# Shaping a minibinder against a peptidase

The target was a peptidase, possibly just one domain of it.

Target sequence: MTCIAVVKHEDKIYMAGDRGASDDGTILALDAPKVWKIGPYLIGYAGSMDGERIRFNFKPTAPNIKDTDKFMQTRFIKELKEFYNEFWVDTSKDGDLGLIIAVRGEIYEHSSGDMSLSKYMLPYLAMGSGAEYAYGVLYATDKQKNARNRVVQAVNAAIKFNPSCMGPVDIVSL

Starting minibinder: SRRLQALLRESLIALIELLRLPVKEKEVKNLVKRVRATRKSAHRALRSGKASAKEIRDFERETERQIRQLREAIRAAQ

Here is the predicted structure of the unmutated complex.
Amino acid sequence: MTCIAVVKHEDKIYMAGDRGASDDGTILALDAPKVWKIGPYLIGYAGSMDGERIRFNFKPTAPNIKDTDKFMQTRFIKELKEFYNEFWVDTSKDGDLGLIIAVRGEIYEHSSGDMSLSKYMLPYLAMGSGAEYAYGVLYATDKQKNARNRVVQAVNAAIKFNPSCMGPVDIVSL
Amino acid sequence: SRRLQALLRESLIALIELLRLPVKEKEVKNLVKRVRATRKSAHRALRSGKASAKEIRDFERETERQIRQLREAIRAAQ
């Protein structure tokens, strides 16, 4: 019940998210964002309120080698798995948690169900129940220079048309 | 019922507040699991439209108890 969108443009990354919180029938706007900056990272979550554990308690090590992909696929994902165990985060299919993680100009998608960490060829990514609306906007706006406005438009489209997405829109950048 | 819906909203708010705290004790984990299970069952009962008045009252009492337990856990962790 979420829309997270991220765009890389030149040497900047912008990530935006809605504030809809939902479980099996209760929907409310959170008093806090689903996207945030921590050290050199932007992180956004979808799919589970266990994302609040991550937002408040997960302190990932900053990349300390030149190869960003190698760091993310070794140290970062290991720290994340250890955090899930330590904080009793539900990684079953029923509690599946998604993250978008941006660092050093790279964008990764994570799923807790298989501990995956994927990087794609496109300079943008969307996640959550609103992702299809966001992808449509990001595709259509690929020539716009204002990347910040692109992610806001993408999340607003999800809020407009997806009853599981709710404003306000939060934005973070690197 | 309106009362059960209000309690389920309050339960969600308390659950989110607890999840933000750096609590790692197994008893807190087990409370969170029970709360999620109760919320899931109560919402299913509301959606069905076929739950008896007794079933609804049982969910109300359990949800109230769980809200107190969540608030106690939050206080203990602060």
């Amino acid at each position: 019940m979420t829309c997270i969108a991220v765009v890389k443009h030149e040497d900047k990354i912008y990530m935006a998210g809605d504030r809809g919180a939902s479980d099996d029938g209760t929907i409310l706007a959170l008093d806090a964002p689903k996207v945030w900056k921590i050290g050199p990272y932007l992180i956004g979550y979808a799919g589970s309120m266990d994302g609040e554990r991550i937002r408040f308690n997960f302190k990932p090590t900053a990349p300390n080698i030149k190869d960003t992909d190698k760091f993310m696929q070794t140290r970062f994902i290991k720290e994340l798995k250890e955090f899930y165990n330590e904080f009793w985060v539900d990684t079953s299919k029923d509690g599946d948690l998604g993250l978008i993680i941006a660092v050093r100009g790279e964008i990764y998608e994570h799923s807790s169900g298989d501990m995956s960490l994927s990087k794609y060829m496109l300079p943008y990514l969307a996640m959550g129940s609103g992702a299809e609306y966001a992808y449509g906007v990001l595709y259509a706006t690929d020539k716009q220079k204002n990347a910040r406005n692109r992610v806001v438009q993408a999340v607003n489209a999800a809020i407009k048309f997806n009853p599981s997405c709710m404003g306000p829109v939060d934005i973070v950048s690197l | 019922s309106r009362r059960l819906q209000a309690l389920l909203r309050e339960s969600l708010i308390a659950l989110i507040e607890l999840l933000r705290l750096p609590v790692k004790e197994k008893e807190v984990k087990n409370l969170v699991k029970r709360v999620r299970a109760t919320r899931k069952s109560a919402h299913r009962a509301l959606r069905s439209g076929k739950a008896s008045a007794k079933e609804i009252r049982d969910f109300e009492r359990e949800t109230e108890r769980q809200i107190r337990q969540l608030r106690e856990a939050i206080r203990a962790a602060q």

Every structure and outcome described here was predicted by a model, and none was measured in an experiment.

## The loop and the helices around it

Trial 1 made the mutation P22Q, in the loop after the binder's first helix, and predicted affinity was far lower. The proline had rested against the target's F87, and with glutamine there the model could not place the binder with confidence. Proline may both cover that aromatic ring and hold the loop in shape. The starting design remained the incumbent, the best so far and the base for the next trial.

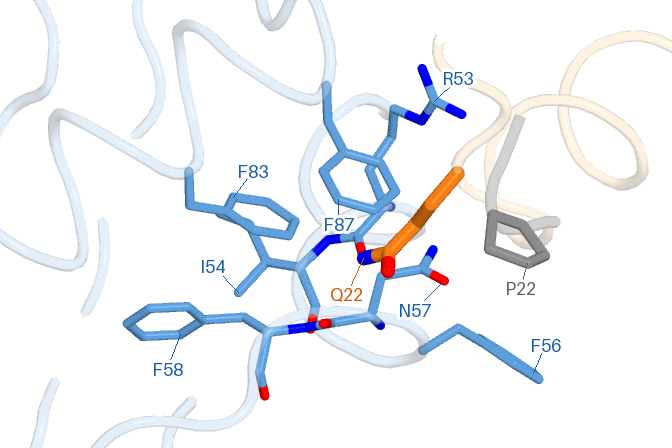
P22Q laid onto the earlier design's pose, with the old side chain gray, the new one orange, and target residues including F56, N57 and F87 blue. Only one of the repeated predictions is pictured each time, with dashes for its possible hydrogen bonds; some don't hold up in repeat predictions, and the text doesn't count them.

Trial 2, R39F in helix 2, came out ahead in the prediction and became the incumbent. The arginine had formed a salt bridge with the target's D23, whereas phenylalanine simply lay against it. In helix 1, L12 gained contact with the target's S22, and I13 with its L28. Exposed salt bridges compete with water, so this one may have been worth less than a closer fit of the neighboring helix.

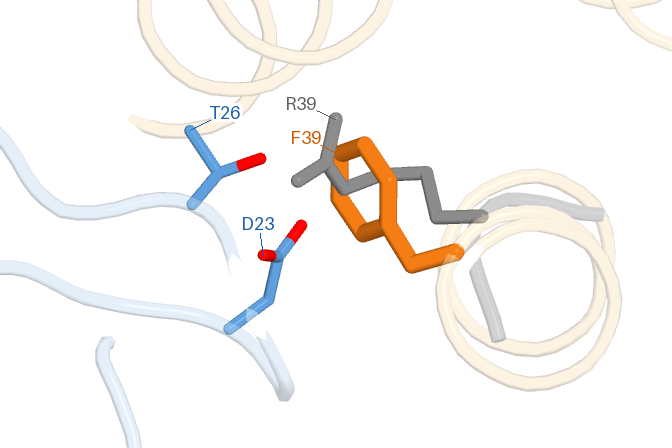
R39F beside the target's D23 and T26.

Trial 3 combined R2E+F59Y, in helices 1 and 3, and was predicted to strengthen binding, so both mutations were carried forward. Neither position had a lasting contact with the target before or after, and the binder's H43 lost its contact with the target's T26. The contacts do not explain the gain.

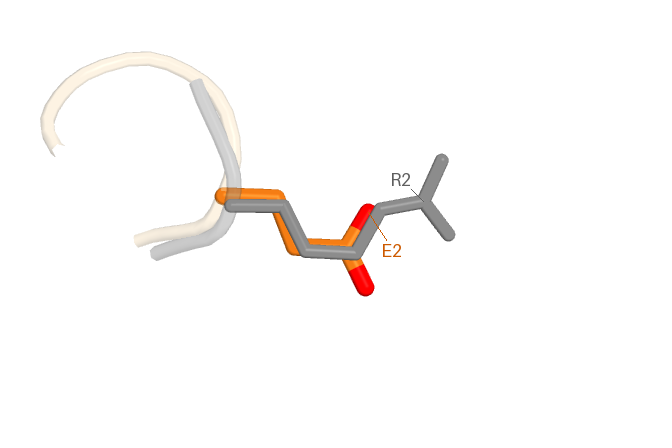
R2E, with no target residue near enough to draw.

## The binding faces of helices 1 and 2

Trial 4, L19F+R47K, left predicted affinity about level, and the incumbent stayed. At the end of helix 1, L19 had nestled against the target's M49 and R53, with a backbone hydrogen bond to R53. Phenylalanine kept the packing and reached the target's D50, but lost that bond. In helix 2, lysine gave up R47's faint contact with the target's D24, which the binder's H43 also stopped touching. Gains and losses may have canceled out.

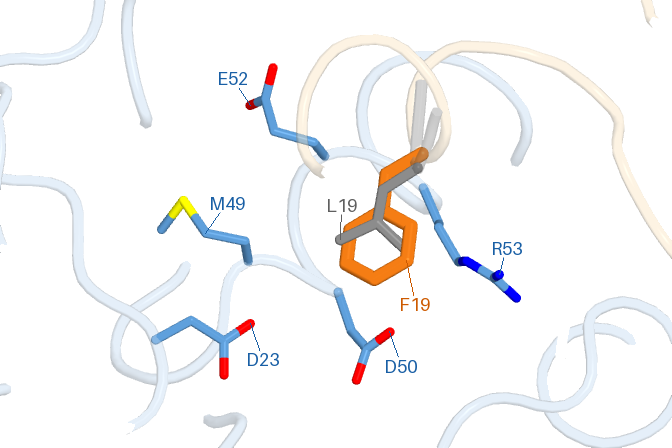
L19F among the target's D23, M49, D50, E52 and R53.

Trial 5 put a larger ring at the same position with L19W, which came out behind in the prediction. Tryptophan kept leucine's contacts, reached the target's W88 and hydrogen-bonded to its D50. Along helix 1, however, R9 and L12 lost contact with the target's T26 and S22 respectively, and R20 lost a salt bridge to the target's D31. The bulky ring probably won its local contacts by shifting the rest of the helix.

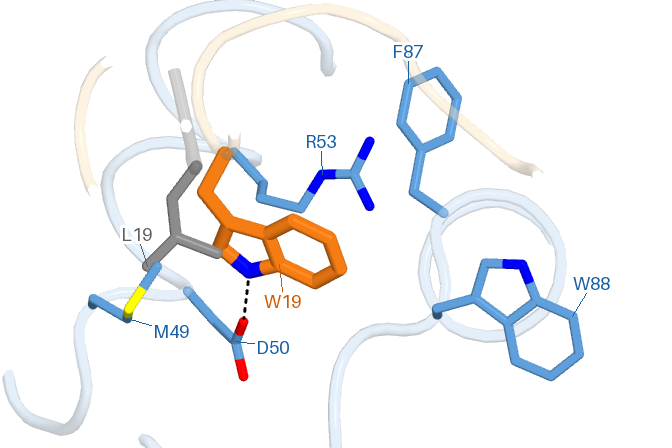
L19W with the target's M49, D50, R53, F87 and W88.

In trial 6, A37R+H43K in helix 2 was expected to hurt badly. Position 37 made no stable target contact either way. H43 had fitted against the target's loop at D24 and G25, while lysine met its T26 instead, and the binder's R9 and L12 both came away from T26. A compact ring may suit this turn better than a long charged chain, though A37R could share the blame.

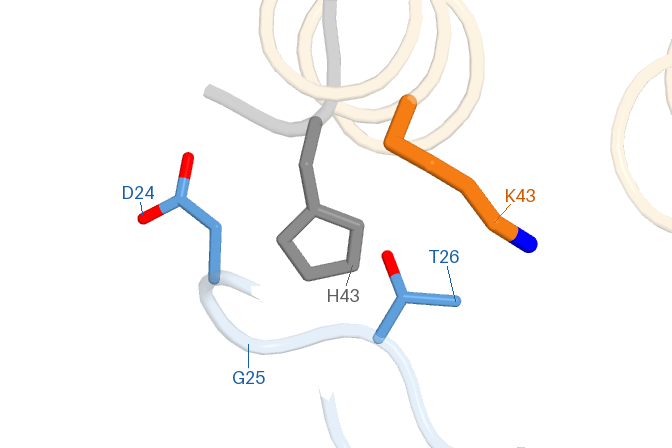
H43K next to the target's D24, G25 and T26.

Trial 7 trimmed a helix 1 side chain with I13A, and predicted affinity fell. The isoleucine had leaned on the target's L28, which alanine no longer reached. Contacts shifted nearby, with the binder's L12 leaving the target's S22 and T26 and picking up its M49. The nonpolar L28 seems to need a partner large enough to cover it.

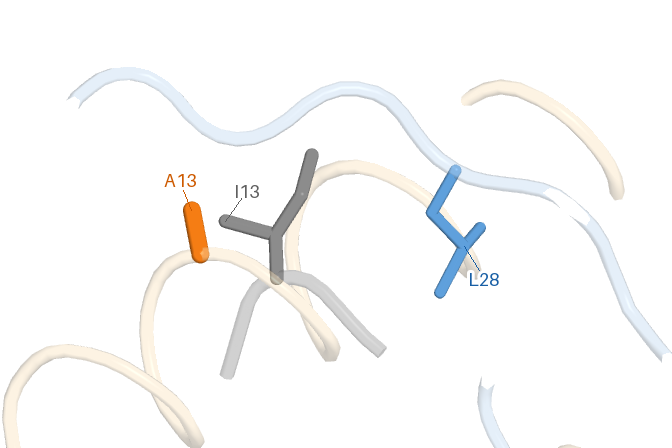
I13A opposite the target's L28.

Trial 8, L12H+L21E, was predicted to weaken binding severely. L12 in helix 1 had sat against the target's S22, T26 and L28, while L21 in the loop only grazed its R53, N57 and F87. The variant had no reliable bound arrangement. Swapping leucines for polar side chains plausibly spoiled the packing, but the two effects cannot be separated.

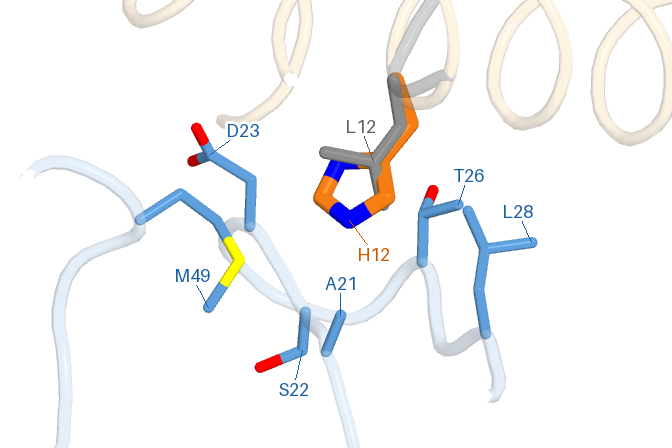
L12H laid onto the earlier design's pose, near target residues including S22, T26 and L28.

## The end of helix 1, the loop and the target's acidic patches

With R20H at the end of helix 1, trial 9 came out far behind in the prediction. The arginine had formed salt bridges with the target's D31 and E52 and lain against its F56, while its backbone hydrogen-bonded to the target's N57. With histidine, the model found no convincing placement. Being shorter and mostly uncharged, histidine probably could not replace arginine between those acids.

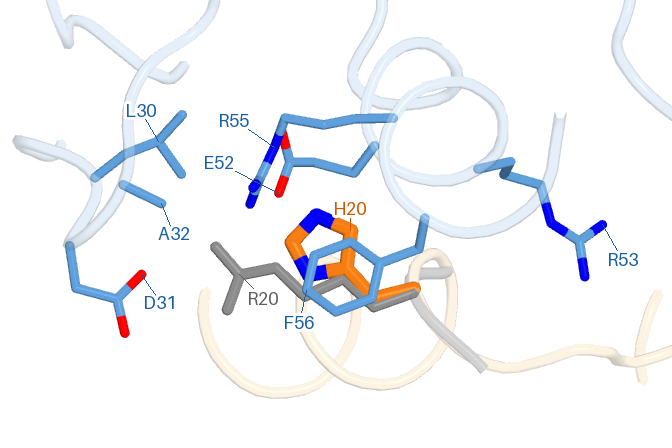
R20H laid onto the earlier design's pose, near target residues including D31, E52 and F56.

Trial 10, E2R+F39M, made no clear difference to predicted affinity and was not kept. Position 2 stayed out of the interface, and methionine lay against the target's D23 as phenylalanine had, although the binder's R9 lost touch with the target's T26. This suggests that position 39 did not need an aromatic ring.

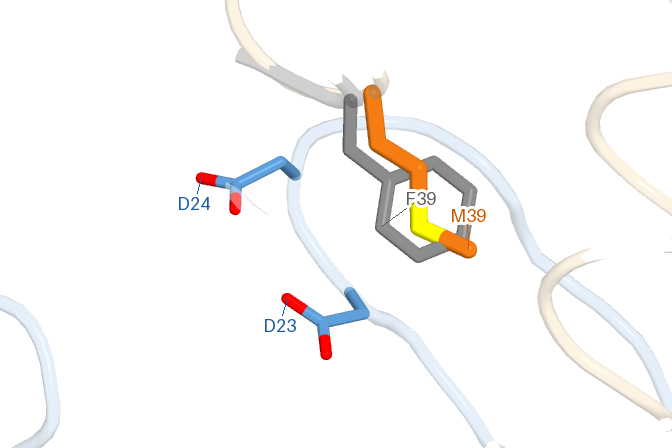
F39M beside the target's D23 and D24.

Trial 11 changed the loop with L21G+E25A, and predicted affinity dropped sharply. L21 had only brushed the target's R53, N57 and F87, and E25 its W88, yet the variant could not be placed with confidence. Such light contacts hardly explain the loss. Glycine may have made the loop too flexible, though its effect was not isolated.

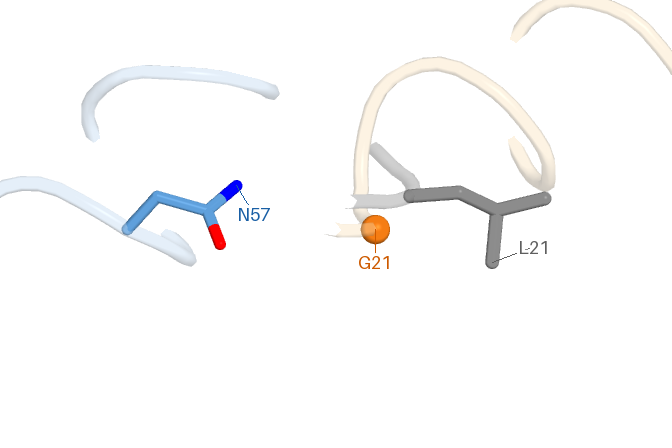
L21G near the target's N57.

Trial 12, F39Q+Q66N, was expected to help and became the incumbent. Glutamine kept the contact with the target's D23, and position 66 in helix 3 remained outside the interface. The binder's L12 and H43 now also touched D23, with H43 forming a hydrogen bond to it, and the binder's R20 no longer sat close to the positive charge of the target's R55. A slimmer, polar side chain at 39 may have let its neighbors settle around the aspartate, but Q66N could also have contributed.

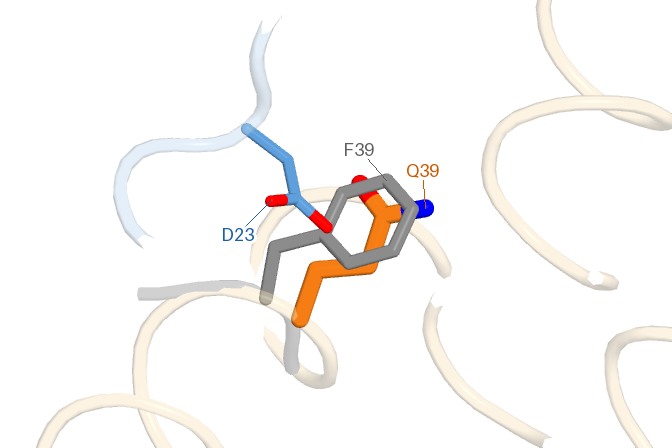
F39Q against the target's D23.

## The target's D23 loop and its helical surface

In trial 13, L19Q+H43N gave a far lower predicted affinity. Glutamine 19 stayed against the target's M49 and hydrogen-bonded to its D50 and R53, but lost leucine's packing against R53. Asparagine 43 bonded to the target's D23 but gave up histidine's hold on T26, a target residue that the binder's L12 also left. Polar groups must shed water to pair up, so the new hydrogen bonds may not have repaid the lost packing.

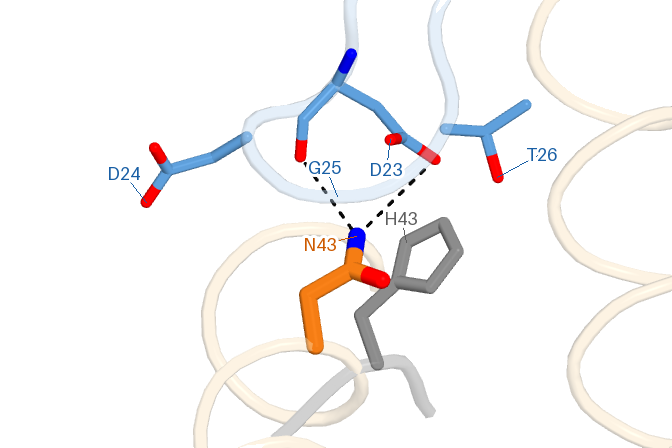
H43N with the target's D23, D24, G25 and T26.

Trial 14, Q39R+H43N, finished roughly even with the incumbent in the prediction and was not adopted. Arginine restored the salt bridge to the target's D23 and hydrogen-bonded to that residue's backbone and to the target's T26. Asparagine engaged only the target's D24. Arginine may have covered for the missing histidine, or H43N may cost little, which would point to L19Q as the main problem in trial 13.

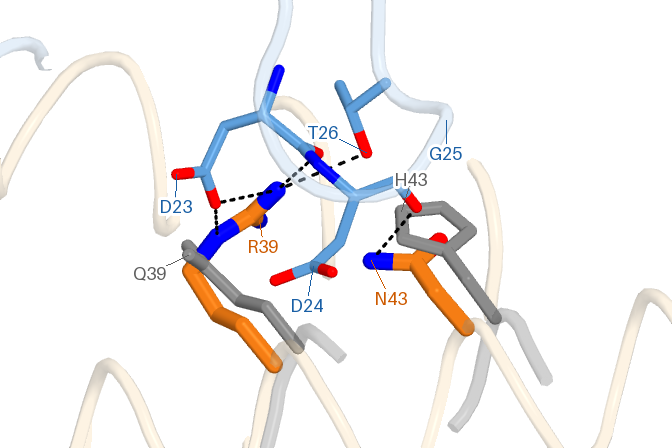
Q39R and H43N along the target's D23, D24, G25 and T26.

Trial 15 altered the junction of helix 1 and the loop with R20I+L21T, which was predicted to weaken binding greatly. No dependable bound structure emerged. Isoleucine has no charge to replace R20's salt bridges with the target's D31 and E52, while L21's contacts had been marginal. Losing the arginine is a likely cause, as in trial 9, although every pair that changed L21 also fared very poorly.

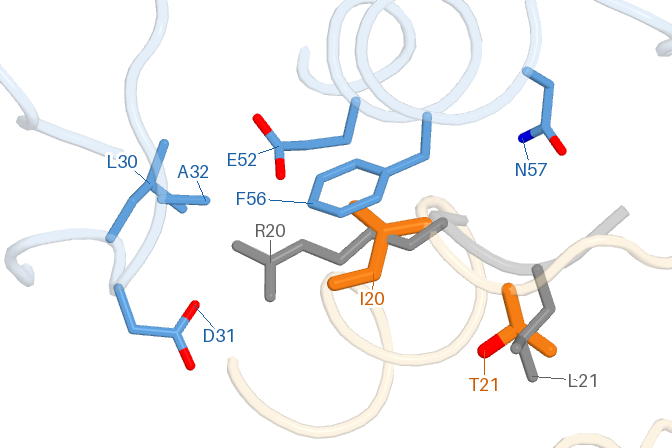
R20I and L21T laid onto the earlier design's pose, near target residues including D31, E52, F56 and N57.

Trial 16, K24R+R36F, landed far behind in the prediction. In the loop, arginine kept lysine's salt bridge to the target's E86, its packing against F87 and its backbone hydrogen bond to W88. In helix 2, phenylalanine traded R36's salt bridge with the target's D50 for contact with its M49, and the binder's R20 lost its bridge to the target's D31. R36F looks the likelier cause, though it was not tested alone.

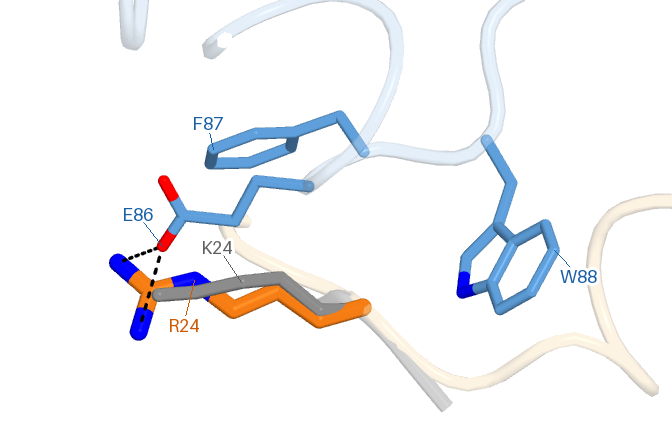
K24R beside the target's E86, F87 and W88.

## What this peptidase wants from a binder

The best design was the incumbent from trial 12, which carried R2E+R39Q+F59Y+Q66N relative to the start and had a far higher predicted affinity. Its interface was modelled with confidence. Of the mutated positions, only 39 touched the target, so contacts may explain just part of the gain.

Final sequence: SERLQALLRESLIALIELLRLPVKEKEVKNLVKRVRATQKSAHRALRSGKASAKEIRDYERETERNIRQLREAIRAAQ

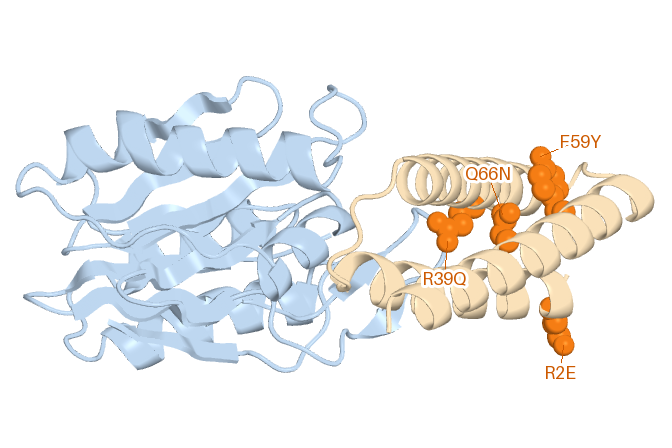
The whole final complex, with the target pale blue, the binder pale orange and the side chains that differ from the start as orange spheres.

The predictions favor medium-sized nonpolar side chains along helix 1: L12 and I13 around the target's L28, I16 on its L30, and L19 against its M49 and R53. Shrinking position 13 or enlarging position 19 to tryptophan was expected to hurt, as were pairs that made position 12 or 19 polar.

They also favor positive charges facing the target's acids. The clearest case is the binder's R20, paired with the target's D31 and E52. Evidence is less direct for the binder's R36 at the target's D50, and for its K24 at the target's E86. The target's D23 did not demand a salt bridge, and the best design met that loop with a neutral Q39 and the hydrogen-bonding ring of H43.

In the binder's loop, the predictions favor keeping P22 and probably L21, whose value may lie partly in the shape they give the backbone. They argue against adding bulk or hydrogen bonds at one position when the cost is the fit of the surrounding helix.